Q: The target is a HIT family protein from Gammaproteobacteria: MFALDPRLEQDTLLLGDFPLSHLLLMNDARYPWFILVPRREDVTELFQLDVDDQQVLWREATLLAEVLKDTFRADKMNVANLGNVVSQLHMHVIVRRRGDDAWPGPVLS

The starting design is a 94-residue minibinder: MSEEEELEELLEELEEFNFLIKSKDEFYIAILGEKLKDGTKRLKFIFGDKKKKELSAHIIEFDENDKVISHRPLGMSKEKAEKKAKKIEEILKK

A: None of these binders has been made or tested, so all structures and binding effects are predictions.

Q: What does F19W + G33Y do in the first trial?

A: Binder F19 rests against target E66 and V67, while G33 grazes target V67 and T71. Predicted affinity falls sharply, so the starting design remains the baseline. Y33 reaches target T71 and F72, but the binder shifts, its K41 loses those same residues, and W19 finds no lasting partner. The added bulk may crowd the interface.

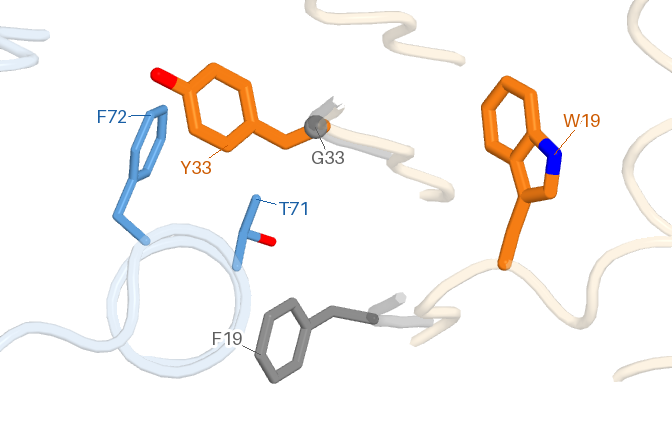
G33Y and F19W near target T71 and F72, with the old binder overlaid on the new pose, old side chains gray, new ones orange and target residues blue. Dashes in these pictures mark polar contacts in a single prediction; some don't hold up in repeat predictions, and the text doesn't count them.

Q: What about F19K + I31F?

A: Binder I31, like F19, lies against target V67. The pair is predicted to be very damaging. No reliable binding arrangement emerges, so there are no new contacts to interpret. Either a charge or a bulky ring near this valine could be responsible.

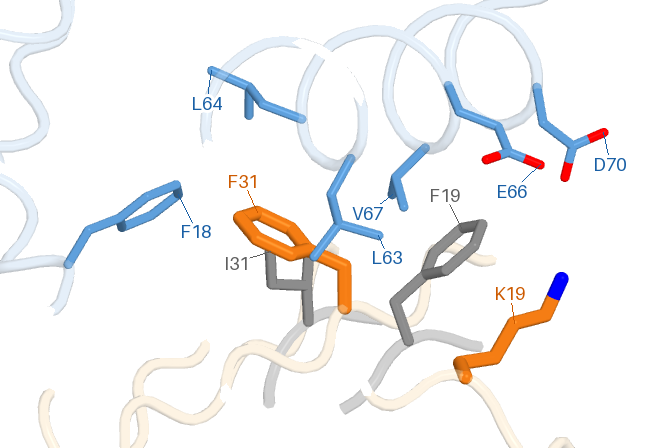
I31F and F19K with target F18, L63, L64, E66, V67 and D70.

Q: How does D66S fare?

A: D66, in a binder loop, contacts target P32 and F72 and forms a salt bridge with target R97. The modelled interaction gets much weaker. The variant cannot be placed with confidence, plausibly because short, neutral serine cannot supply the charge pair anchoring this loop.

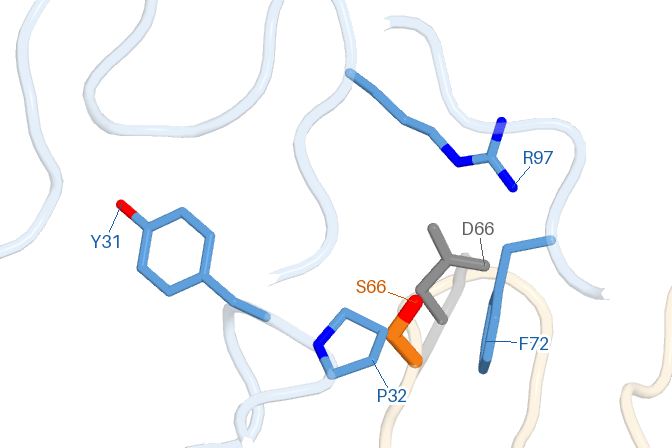
D66S overlaid on the earlier pose, with target Y31, P32, F72 and R97.

Q: And F19Y + F45W?

A: Binder F19 touches target E66 and V67, and F45 sits among target L15, L23, F34 and L64. Predicted affinity falls steeply. Y19 keeps target V67 and hydrogen-bonds to target D70, while W45 retains only L23 of its pocket. Tryptophan may be too large for that hydrophobic site, though this trial alone cannot separate the substitutions.

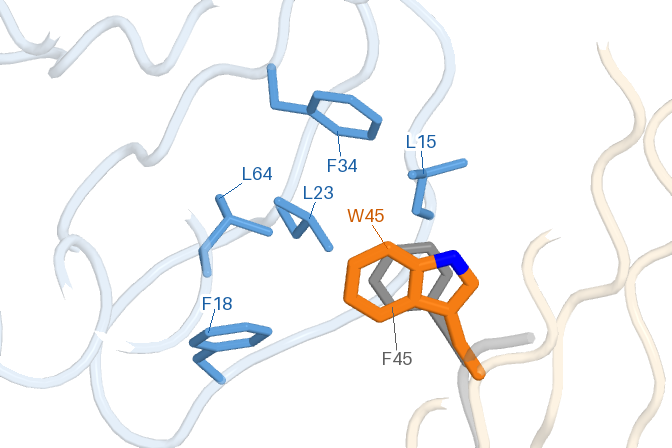
F45W with target L15, F18, L23, F34 and L64.

Q: What happens with F19Y + K41R?

A: Besides F19 on target E66 and V67, this changes K41, which lies along target T71 and F72, near the positive target R97. The pair is predicted to be tolerated, without gain, and the baseline stays. Y19 again bonds to target D70. R41 adds a hydrogen bond to the target T71 backbone but still faces a like charge. Since F19Y is accepted here, F45W is the likelier cause of the previous loss.

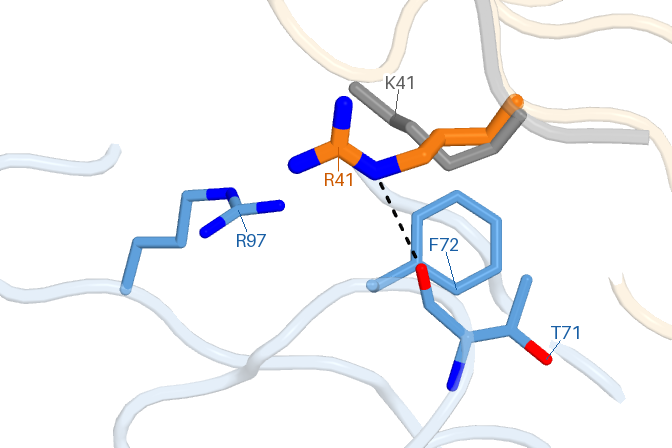
K41R with target T71, F72 and R97.

Q: What does F45Y do alone?

A: It adds a hydroxyl to the ring enclosed by target L15, L23, F34 and L64. The change is predicted to be severely damaging. The binder has no dependable placement, perhaps because burying a hydroxyl without a hydrogen-bond partner is costly.

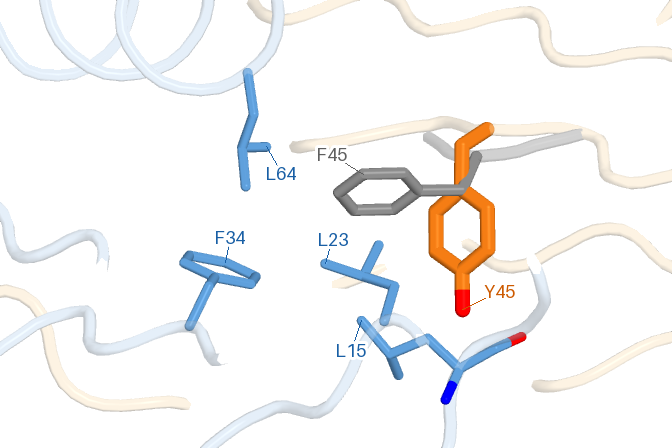
F45Y overlaid on the earlier pose, with target L15, L23, F34 and L64.

Q: How about N18F + I21E?

A: Binder N18 has no consistent target contact, and I21 leans on target L63. Predicted affinity rises, and this becomes the baseline. The new phenylalanine covers target V67, while E21 only brushes target P19 and R59. Binder L20 gains target P19, and binder I31 and F45 gain target F18, although the loop at binder 66 and 67 loses some packing. Extra hydrophobic burial probably helps, but neither substitution is isolated.

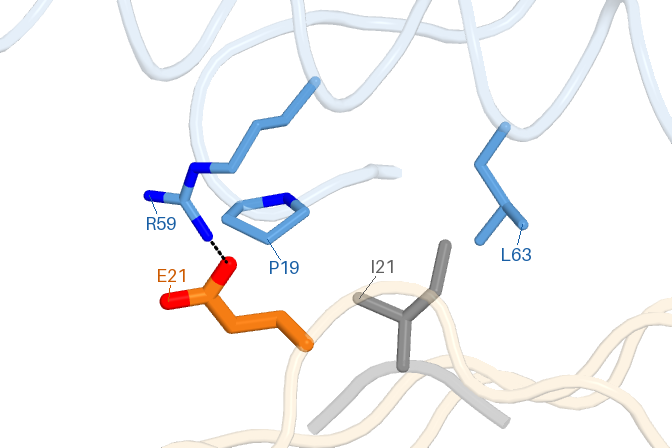
I21E with target P19, R59 and L63.

Q: What does F19I do on this baseline?

A: Binder F19 now only skims target L63. Predicted affinity is essentially unchanged, and F19 is kept. Isoleucine makes the same glancing contact, suggesting that the interface in this design has little need of the ring.

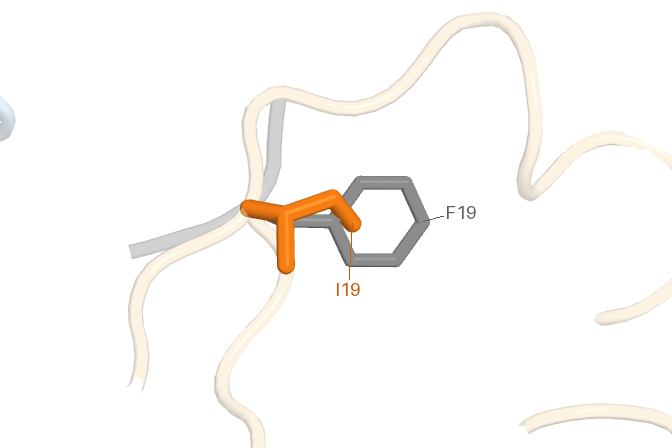
F19I, with no target residue near enough to draw.

Q: And K22S?

A: K22 sits in a binder loop without a regular target partner. The modelled interaction gets stronger, so S22 joins the baseline. Serine lightly touches target P19 and V56, binder F47 gains target L23, and binder K24 approaches the like-charged target R40. A smaller residue may let the loop settle, though these contacts do not clearly explain the gain.

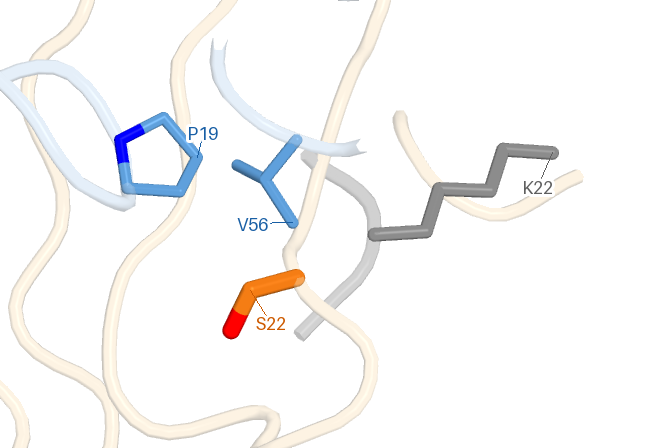
K22S with target P19 and V56, the old binder overlaid on the new pose.

Q: What comes of K35R?

A: Binder K35 lies against target R73, positive beside positive. The modelled interaction holds about level, leaving the baseline as it is. Arginine adds packing and a backbone hydrogen bond at target T71, but the repulsion remains and may limit any benefit.

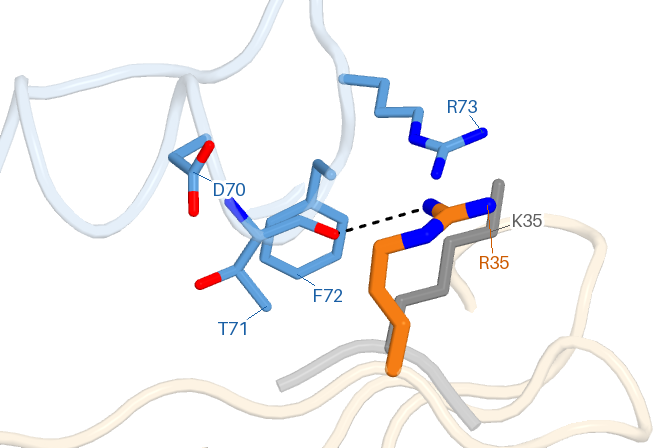
K35R with target D70, T71, F72 and R73.

Q: What about L32N?

A: L32, on the binder's second strand, makes no sustained target contact. Predicted affinity falls a long way. Asparagine makes none either, yet the binder sits differently. Side chains alternate faces along a strand, so with I31 facing the target, L32 probably supports the binder's own core, where a polar residue would fit poorly.

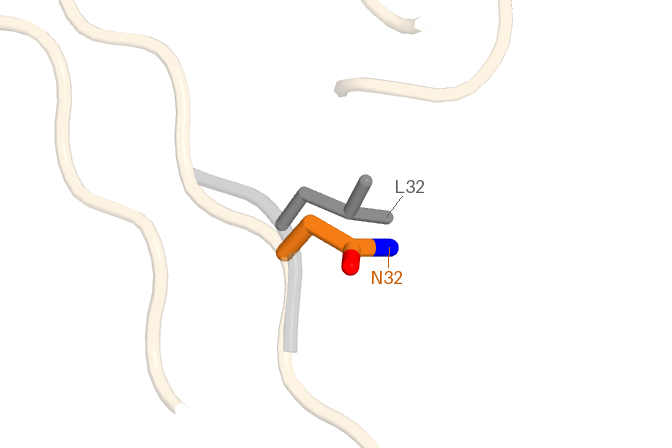
L32N, the old binder overlaid on the new pose, with no target residue in drawing range.

Q: How does F45Y fare on the current baseline?

A: Here binder F45 packs steadily only against target L23. Once more, the modelled interaction gets far weaker. No trustworthy placement results, which supports the idea that this hydrophobic site excludes a hydroxyl.

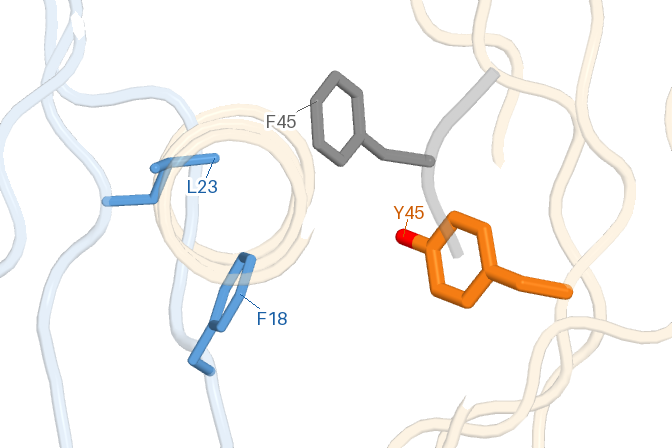
F45Y overlaid on the earlier pose, with target F18 and L23.

Q: And K35Y + F47Y?

A: Binder K35 contacts target R73, while F47 spans target L15, G16, D17, F18 and L23. Together they are predicted to be highly damaging. The binder shifts, neither tyrosine holds a target contact, and binder L20 loses target P19. A hydroxyl at 47 might disturb the close fit against the target strand, but K35Y could also be responsible.

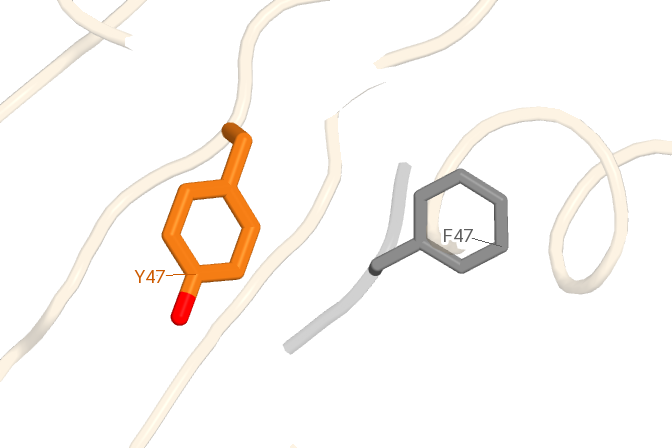
F47Y, the old binder overlaid on the new pose, with no target residue close enough to show.

Q: What does L20H + K67L do?

A: Binder L20 nestles among target P19, R59, E60 and L63, whereas K67 just grazes target A29 and R30. Predicted affinity falls. H20 loses the leucine's contacts, L67 stays peripheral, and binder F47 loses target L23. The more polar histidine seems the likelier cause, though it is not tried alone.

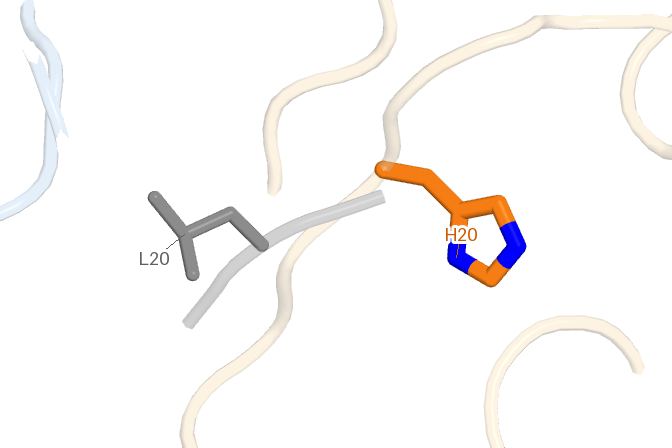
L20H, the old binder overlaid on the new pose, with no target residue near enough to draw.

Q: How about F27P + K35R?

A: Binder F27 rests on target P19, and K35 on target R73. The combination is predicted to be advantageous and becomes the baseline. P27 contacts target D17, while R35 packs against target T71 and R73 and hydrogen-bonds to the target D70 backbone. Some packing is lost elsewhere, including binder F47 on target F18. K35R alone is neutral, so proline probably matters, by itself or with arginine, perhaps by stiffening the start of its strand.

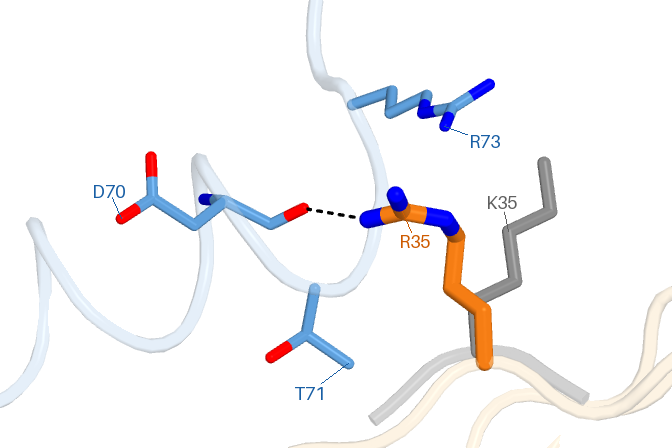
K35R with target D70, T71 and R73.

Q: What happens with I46L?

A: I46 lies between binder F45 and F47, with no stable target contact. The modelled interaction gets weaker, so isoleucine stays. Leucine has no target partner either, but binder P27 moves from target D17 to P19, and binder L20 loses target L63, even as binder I29 and F47 regain contacts. Isoleucine's branching favors strands, so the effect may pass through the sheet's shape.

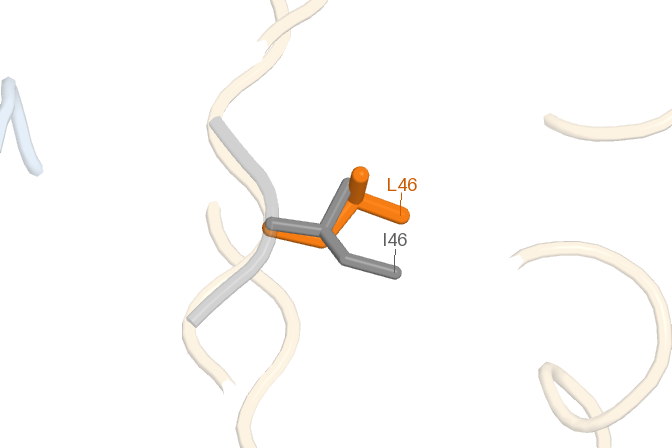
I46L, with no target residue in drawing range.

Q: And L20N + D25E?

A: Binder L20 touches target P19, R59, E60 and L63, and D25 forms a salt bridge with target R40 while near target D53. There is a large fall in predicted affinity. Neither new residue keeps a steady contact, and binder F18 loses target L63 and V67. As with histidine, a polar residue at 20 may release this edge of the interface, though the longer acid at 25 could contribute.

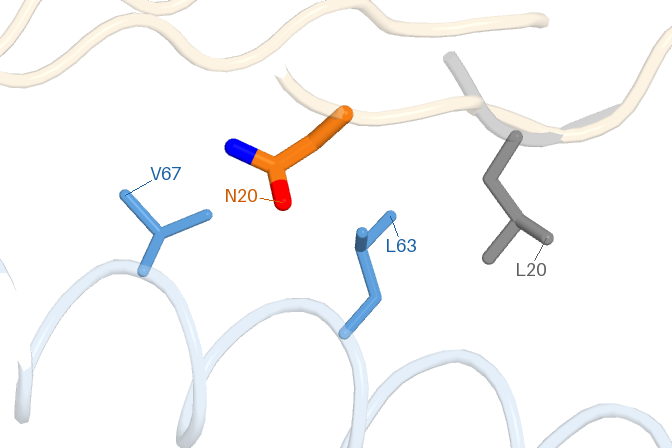
L20N with target L63 and V67, the old binder overlaid on the new pose.

Q: Which design is best overall?

A: The one carrying N18F + I21E + K22S + F27P + K35R, whose modelled interaction is far stronger than the starting design's: MSEEEELEELLEELEEFFFLESSKDEPYIAILGERLKDGTKRLKFIFGDKKKKELSAHIIEFDENDKVISHRPLGMSKEKAEKKAKKIEEILKK

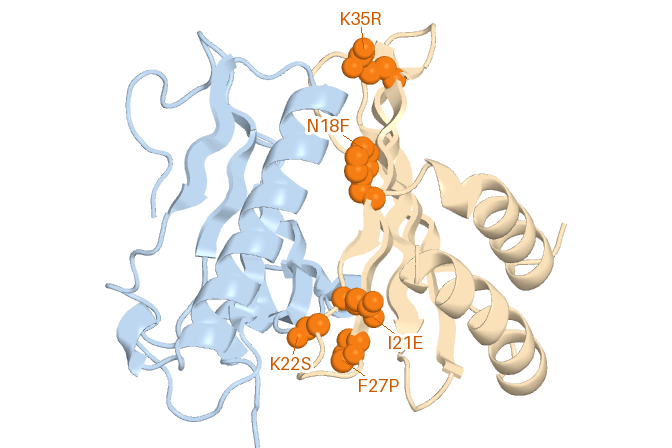
The whole final complex, with the target pale blue, the binder pale orange and side chains that differ from the start as orange spheres.

Q: What does this target want from a binder?

A: The predictions favor a hydrophobic sheet face. Binder F45 fills the site formed by target L15, L23, F34 and L64, and F47 covers target L15 to D17. Binder I29, I31, L43, I60 and F62 extend that surface, and H58 hydrogen-bonds to the target L15 backbone. Against the target helix bearing L63 and V67, the favored design places an aromatic ring at binder 18 and a leucine at 20.

Around the rim, the predictions favor aspartate at binder 66, paired with target R97, a small serine at 22, and proline at 27 together with arginine at 35. Further salt bridges join binder D25 to target R40, and binder K24 to target D50 and D53.

They disfavor a hydroxyl at binder 45 and, less certainly because those substitutions come in pairs, tryptophan at 45, tyrosine at 47, polar residues at 20, and large rings at 31 or 33. They also favor keeping binder L32 and I46, which appear to support the interface from behind.